The target is the extradiol ring-cleavage dioxygenase LigAB LigA subunit domain-containing protein from Burkholderiaceae.

Target sequence, possibly a single domain: MAASLDDMALSDEERGKLKALGVSTPFALLSMRRASTEAFDAHIGSARADTIAAQAETLLTDEERDRLSRPAPRLGSLGARLPRKPK

Starting nanobody, numbered sequentially along the chain: QVQLVESGGGLVQAGGSLRLSCAASGLTFRINFMGWFRQAPGKEREFVAAILRDGSTIYADSVKGRFTISRDNSKNTQYLQMNSLKPEDTAVYYCAAIALDEDDPGYFIEYWGQGTQVTVSS

The two are predicted to dock like this:
């Protein structure tokens, strides 16, 4: 069963901040932080961001962990996504 | 598919101002945030500013108070107003968008523009 943010120790304020980012799962949280670490940490708070990310990492499935170990797609001005090879 | 088009870069004197624009287009993605990153020669890319879906804004400490990000939702366009520019702000500025992947729930896709050069002369 996939983990949710309800499995994390989060304040109501932090839940609201994560909702503003479109984050609903531990995987999405880590994916967003990887995509824009400085923006995430500025939004959440640096100390809390580290704590929250560490908690989220403990909740990942092996598949989710593998997906996050791969580079995110990056594209030029055309905006197209490169396919990621599945495990 | 999302496409990002930057404009507004150029050469400006220290103390001057520039306004960058980034237009996003795409029918199949919800953009979770849009923002700007910059990269000076020989340096790692660094975060500059972002605007979230709810309109809240985030700034790097190095630009806070000088740069203002805003968005026109009707045009799917974000703007970066850069005031009090310093030679240290010289870089290629990249528009970026992060969107939820509709085909792979929980996965975020990063889209990047081609970049626009900003040069601040002393």
């Amino acid at each position: 069963m996939a983990a949710s943010l309800d499995d994390m120790a989060l304040s109501d304020e932090e839940r609201g901040k994560l909702k503003a980012l479109g984050v609903s799962t531990p995987f999405a949280l880590l994916s967003m932080r990887r995509a824009s670490t400085e923006a995430f940490d500025a939004h959440i708070g640096s100390a809390r961001a580290d704590t929250i990310a560490a908690q989220a990492e403990t909740l990942l499935t092996d598949e989710e962990r593998d997906r996050l170990s791969r580079p995110a797609p990056r594209l030029g001005s055309l905006g197209a996504r490169l396919p990621r090879k599945p495990k | 598919q999302v496409q990002l088009v930057e404009s507004g870069g150029g050469l400006v004197q220290a103390g001057g101002s520039l306004r960058l624009s980034c237009a996003a287009s795409g029918l199949t993605f919800r953009i979770n945030f849009m923002g700007w990153f910059r990269q000076a020669p020989g340096k790692e890319r660094e975060f500059v500013a972002a605007i979230l879906r709810d309109g809240s804004t985030i700034y790097a400490d190095s630009v806070k108070g000088r740069f203002t990000i805003s968005r026109d939702n009707s045009k799917n366009t974000q703007y970066l107003q850069m005031n009090s520019l310093k030679p240290e702000d010289t870089a290629v500025y990249y528009c970026a968008a992060i969107a939820l992947d509709e085909d792979d729930p929980g996965y975020f896709i990063e889209y990047w523009g081609q970049g626009t050069q900003v040069t601040v002369s002393s």

All structures and outcomes here were computed, and none was checked by experiment.

Asn32Thr, in the nanobody's CDR1, ranked about level with the starting design, which remained the reference. Asparagine had hydrogen-bonded to the backbone of target Leu21, whereas the shorter threonine only grazed that residue and its neighbors. The bond therefore appeared to be worth little.

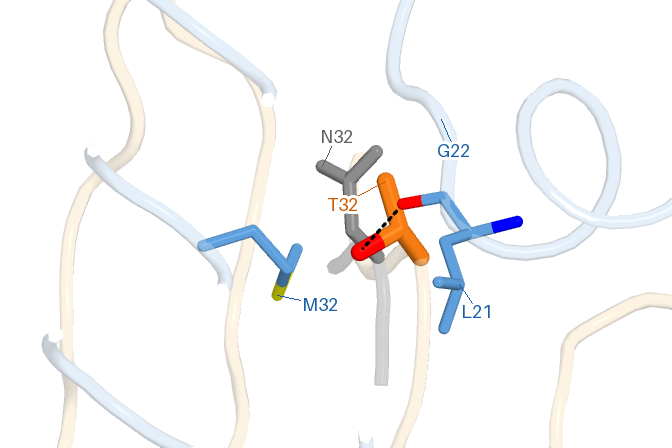
Asn32Thr beside target Leu21, Gly22 and Met32, with the old side chain gray, the new one orange and target residues blue. The close-ups each come from a single predicted structure, whose polar contacts are dashed; a bond that most other predictions lack is treated as absent in the text.

Asp101Leu and Gly106Glu, both in CDR3, left predicted binding essentially unchanged and were not kept. Leucine gave up a salt bridge to target Arg81. Glutamate reached further than glycine, hydrogen-bonding to target Thr25 and lying against Phe27 and Ala28, but came near the like charge of Glu64. Gains and losses may have cancelled.

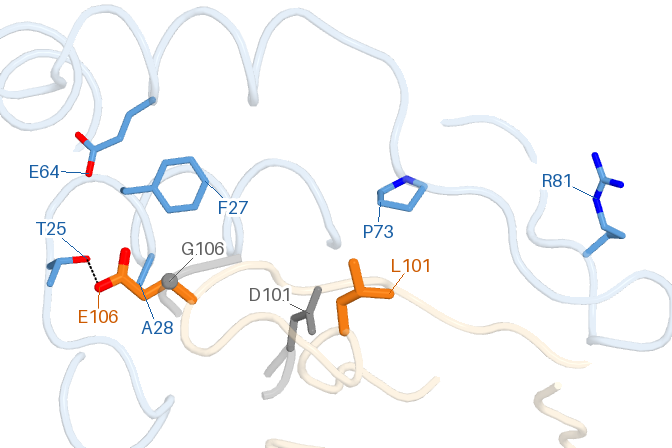
Gly106Glu and Asp101Leu with target Thr25, Phe27, Ala28, Glu64, Pro73 and Arg81.

The variant combining Ile98Gly and Tyr111Arg in CDR3 ranked worse. Isoleucine had rested on target Met32 and Ala35, and tyrosine on Leu75, Gly79 and Ala80. With one side chain removed and the other made charged, the nanobody could not be placed reliably, plausibly for want of nonpolar contact.

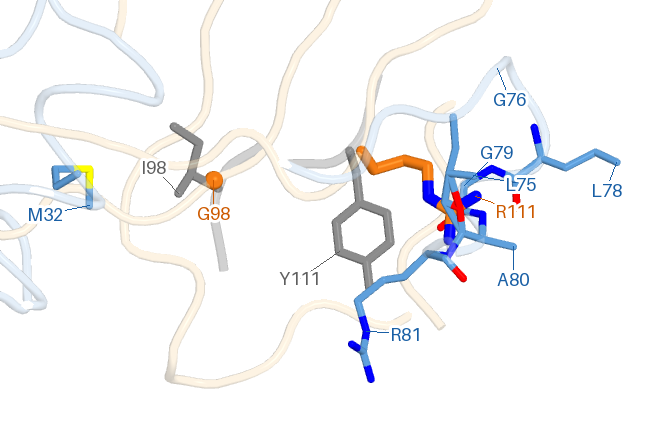
Tyr111Arg and Ile98Gly, overlaid on the earlier pose, with target Met32, Leu75, Gly79 and Ala80.

With Ser56Val in CDR2 and Asp104Glu in CDR3, predicted binding was stronger, and this variant became the reference. Valine brushed target His43, where serine had made no lasting contact. Glutamate kept the salt bridge to target Arg67 and, being longer, also lay against that side chain. Nanobody framework residues Leu4 and Trp112 gained hydrogen bonds to the target loop bearing Leu75 and Ser77, so the benefit may have been spread widely.

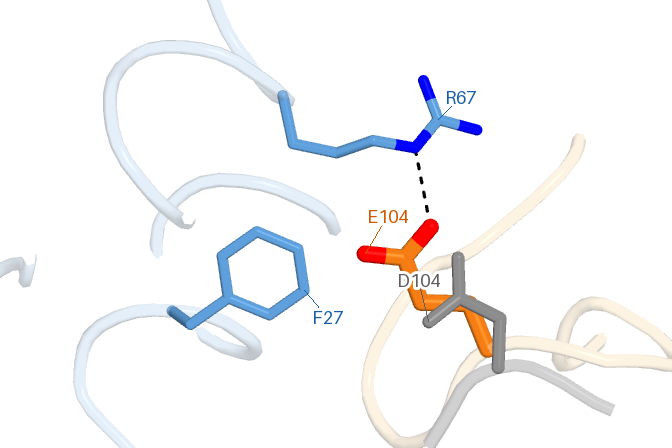
Asp104Glu with target Phe27 and Arg67.

Ile58Leu, in CDR2, ranked below the new reference. Isoleucine had fitted against Ala42 and His43 on a target helix, while the leucine variant had no dependable binding mode. The two are isomers, which suggested that the position of the branch mattered.

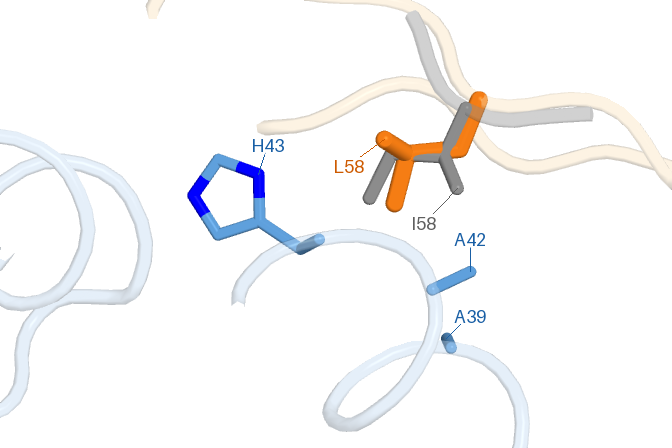
Ile58Leu with target Ala39, Ala42 and His43.

Tyr107Trp together with Tyr111Phe weakened predicted binding. Nanobody Tyr107 had sat among target Phe27, Arg67, Leu68 and Pro73 and hydrogen-bonded to Arg34. Tryptophan kept those neighbors but lost the bond, while phenylalanine still met target Leu75. Either missing hydroxyl, or the bulkier ring, could have been responsible.

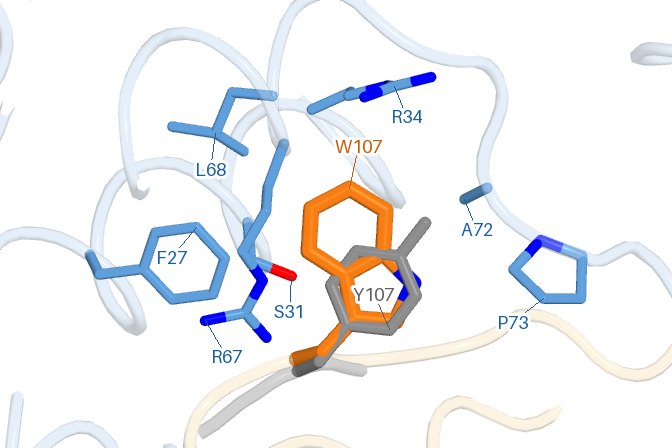
Tyr107Trp with target Phe27, Arg34, Arg67, Leu68, Ala72 and Pro73.

Phe33Ile in CDR1 and Glu110Met in CDR3 gave a better-ranked variant, which was adopted as the reference. Isoleucine retained phenylalanine's contacts with target Leu21 and Met32 but not those with Ser36 and Ala39. Glutamate had lain against target Arg74 with a backbone bond to Leu75, and methionine turned to Ser36 instead. The contacts did not clearly account for the gain.

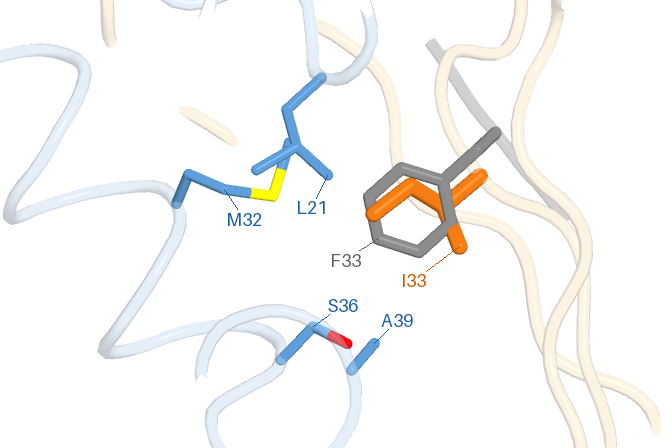
Phe33Ile with target Leu21, Met32, Ser36 and Ala39.

Asn32Tyr made predicted binding much stronger and was carried forward. The hydrogen bond to target Leu21 gave way to a ring lying across Leu21 and Gly22, and nanobody Val56 and Phe108 gained contact with target His43 and Gly22, respectively. Glycine leaves its backbone exposed to a flat side chain, so broad coverage probably supplied what neither asparagine nor threonine could.

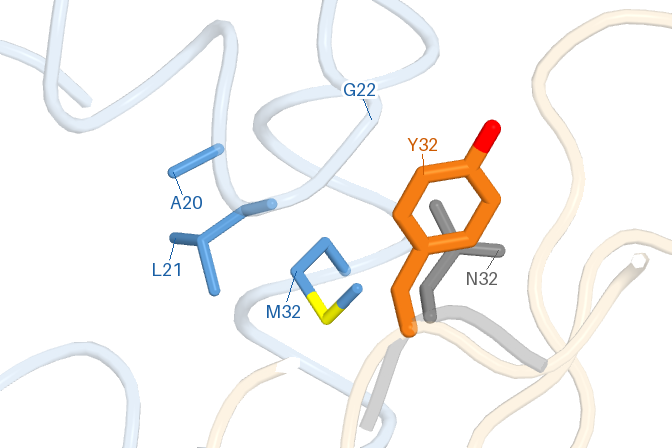
Asn32Tyr with target Ala20, Leu21, Gly22 and Met32.

Phe108Met with Tyr111Ile ranked far worse. Phenylalanine had covered target Gly22, Ala28, Ser31 and Met32, with a backbone hydrogen bond to Ser31, and tyrosine had leaned on Leu75. Without these CDR3 rings no convincing complex emerged, suggesting that hydrophobicity alone could not replace their shape.

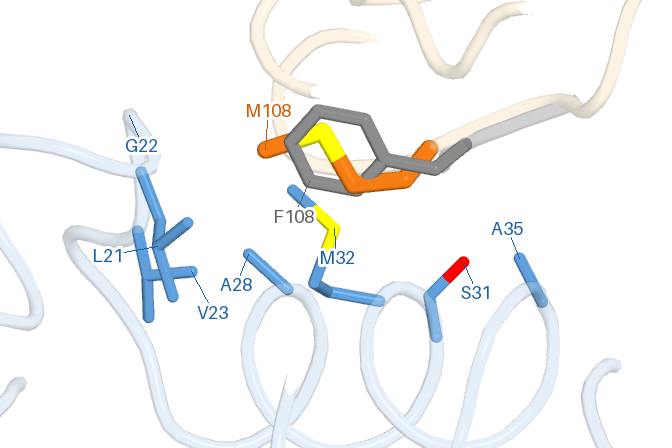
Phe108Met with target Gly22, Ala28, Ser31 and Met32.

Pairing Ile58Leu with Ile98Val lowered the ranking. Leucine touched the same target residues as isoleucine, namely Ala39, Ala42 and His43. The smaller valine held on to target Met32 but no longer reached Ala35 or Ser36. Leucine had already fared worse by itself, so valine's lost contacts were not necessarily the cause.

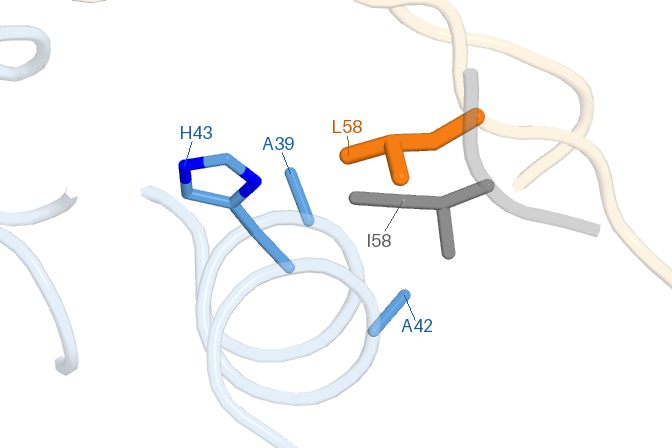
Ile58Leu with target Ala39, Ala42 and His43.

For Val56Ser and Tyr107Trp, predicted binding was much weaker. Returning to serine removed the contact with target His43, and tryptophan again lacked the hydrogen bond to target Arg34. Nanobody Ile109 also left target Pro73, so both CDR2 and CDR3 gave up contact.

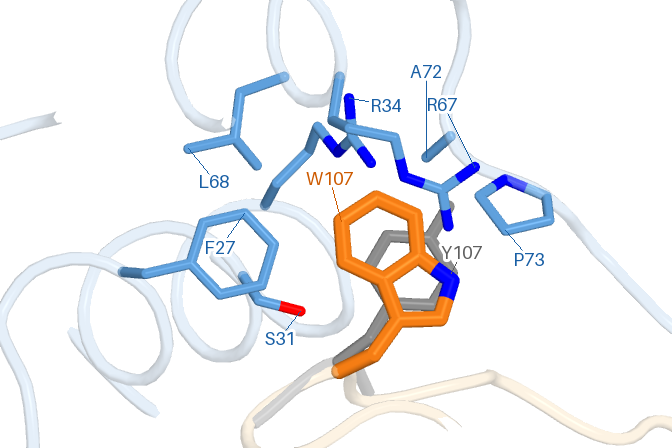
Tyr107Trp with target Phe27, Arg34, Arg67, Leu68 and Pro73.

Asp54Ile in CDR2, again with Tyr107Trp, fell far below the reference. Aspartate had only skimmed target Ala20, whereas tyrosine had been closely surrounded, and the variant's placement was too uncertain to assign new contacts. Tryptophan was a recurring suspect, though it was never tested alone.

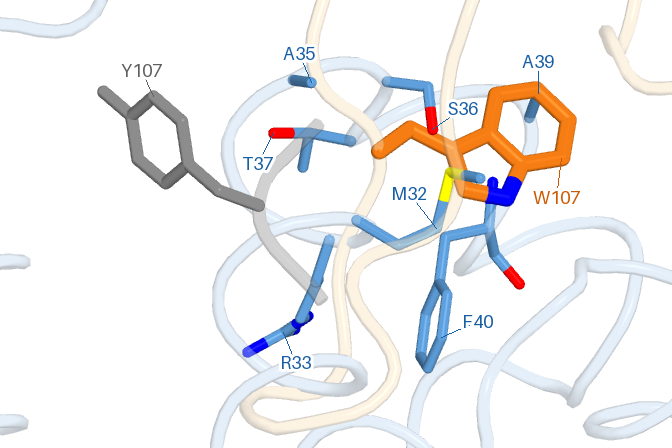
Tyr107Trp, overlaid on the earlier pose, with target Met32, Arg33, Ala35, Ser36, Ala39 and Phe40.

Glu102Gly and Glu104Asp, in CDR3, sharply weakened predicted binding. Position 102 had no persistent target contact in either form. Aspartate preserved the salt bridge to target Arg67 but no longer lay along it, and the nanobody moved, losing contacts made by its Val56, Tyr107 and Ile109. Shorter reach or a loop loosened by glycine could explain this.

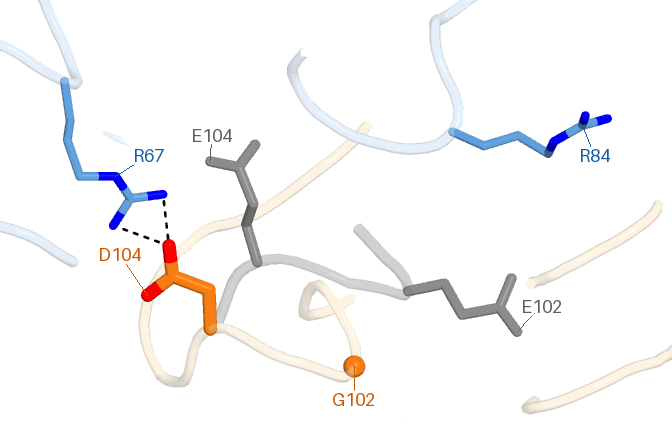
Glu104Asp and Glu102Gly with target Arg67 and Arg84.

Ile98Val and Leu100Glu, also in CDR3, ranked better and together formed the next reference. Valine again kept only target Met32, and neither residue at position 100 engaged the target consistently. The contacts left the gain unexplained, although glutamate may suit an exposed position better than leucine.

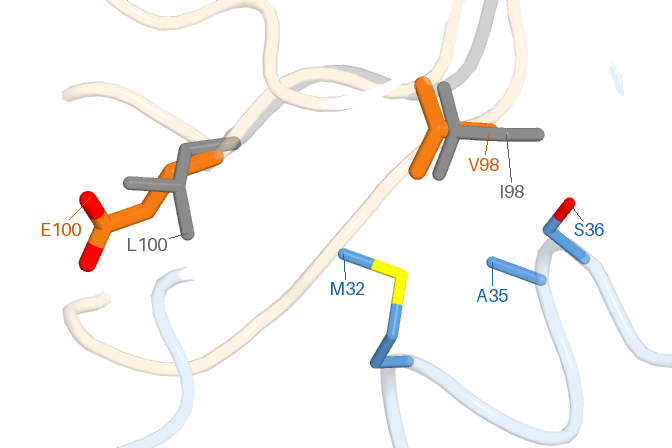
Ile98Val and Leu100Glu with target Met32, Ala35 and Ser36.

Predicted binding was weaker with Tyr111Leu. Leucine still touched target Leu75, and nanobody Tyr32 and Val98 even gained contacts on the target's Met32 and Ala35. This lone substitution suggested that tyrosine offered more than nonpolar contact, perhaps through its shape or hydroxyl.

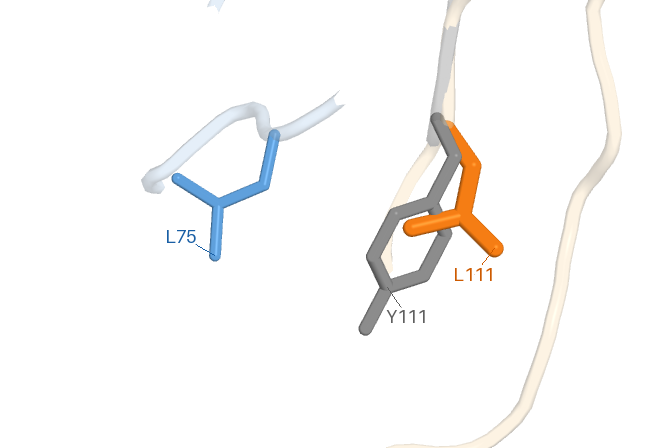
Tyr111Leu with target Leu75.

Leu52Asp, in CDR2, also ranked worse. Leucine had spanned target Leu21 and His43, while aspartate hydrogen-bonded to His43 and abandoned Leu21. The new bond probably did not repay the cost of putting a charge beside a hydrophobic surface.

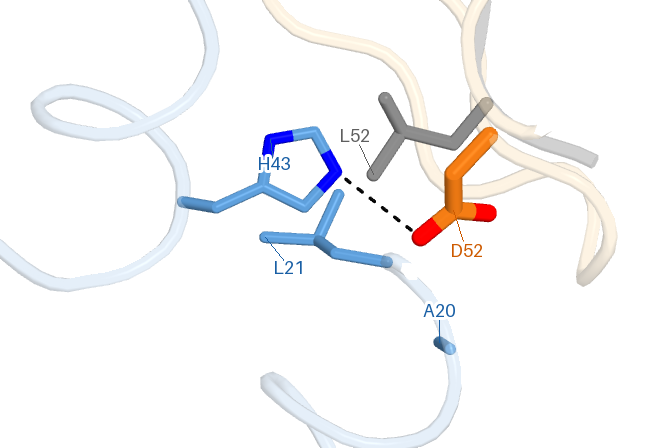
Leu52Asp with target Ala20, Leu21 and His43.

Gly106Thr combined with Tyr111Phe gave far weaker predicted binding. Threonine pressed against target Ala28, which glycine had merely grazed, and phenylalanine lost touch with target Leu75 as the nanobody changed position. Glutamate had earlier been tolerated at 106, so any fault there more likely lay in threonine's branching than in the loss of glycine.

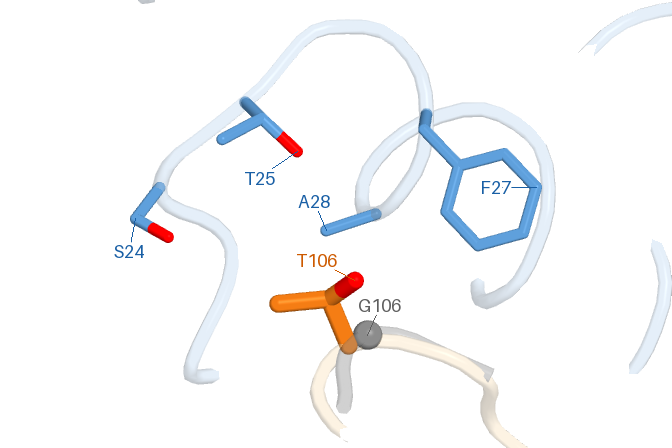
Gly106Thr with target Ser24, Thr25, Phe27 and Ala28.

The best design overall was the reference established by Ile98Val and Leu100Glu, which also carried Asn32Tyr, Phe33Ile, Ser56Val, Asp104Glu and Glu110Met. It ranked far better than the start, with a confidently predicted interface.

Final sequence: QVQLVESGGGLVQAGGSLRLSCAASGLTFRIYIMGWFRQAPGKEREFVAAILRDGVTIYADSVKGRFTISRDNSKNTQYLQMNSLKPEDTAVYYCAAVAEDEDEPGYFIMYWGQGTQVTVSS

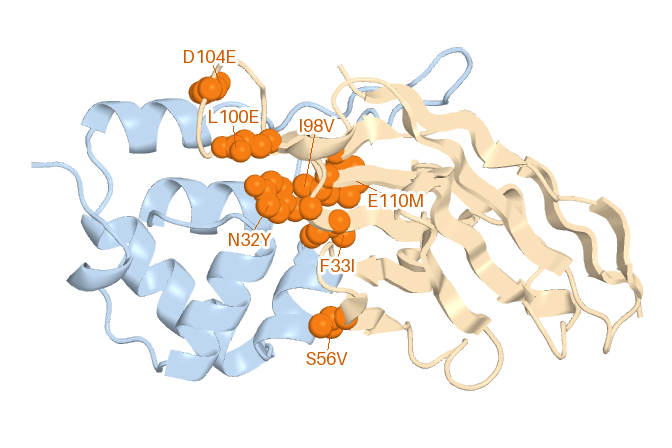
The whole final complex, with the target pale blue, the nanobody pale orange and side chains differing from the start as orange spheres.

Against this target, the predictions favor close-fitting aromatic and aliphatic side chains supported by well-placed polar bonds. The clearest preference is for tyrosine at nanobody position 32, over target Leu21 and Gly22. Nanobody Ile33, Leu52, Val56, Ile58 and Val98 provide nonpolar cover for the helical surface formed by target Leu21, Met32 and Ala39 to His43. In CDR3, the favored residues are Phe108 over target Ala28 to Met32, Tyr107 with its bond to target Arg34, Glu104 along target Arg67, and Tyr111 against target Leu75. Backbone bonds from nanobody Met110 and Trp112 further hold the target's Leu75 to Ser77 loop.

The predictions disfavor aspartate at nanobody position 52 and leucine at 58 or 111, each tested alone. Evidence from paired substitutions also argues, less firmly, against tryptophan at 107, methionine at 108, glycine at 98, threonine at 106, any of the other replacements tried for Tyr111, and a return to serine at 56 or aspartate at 104.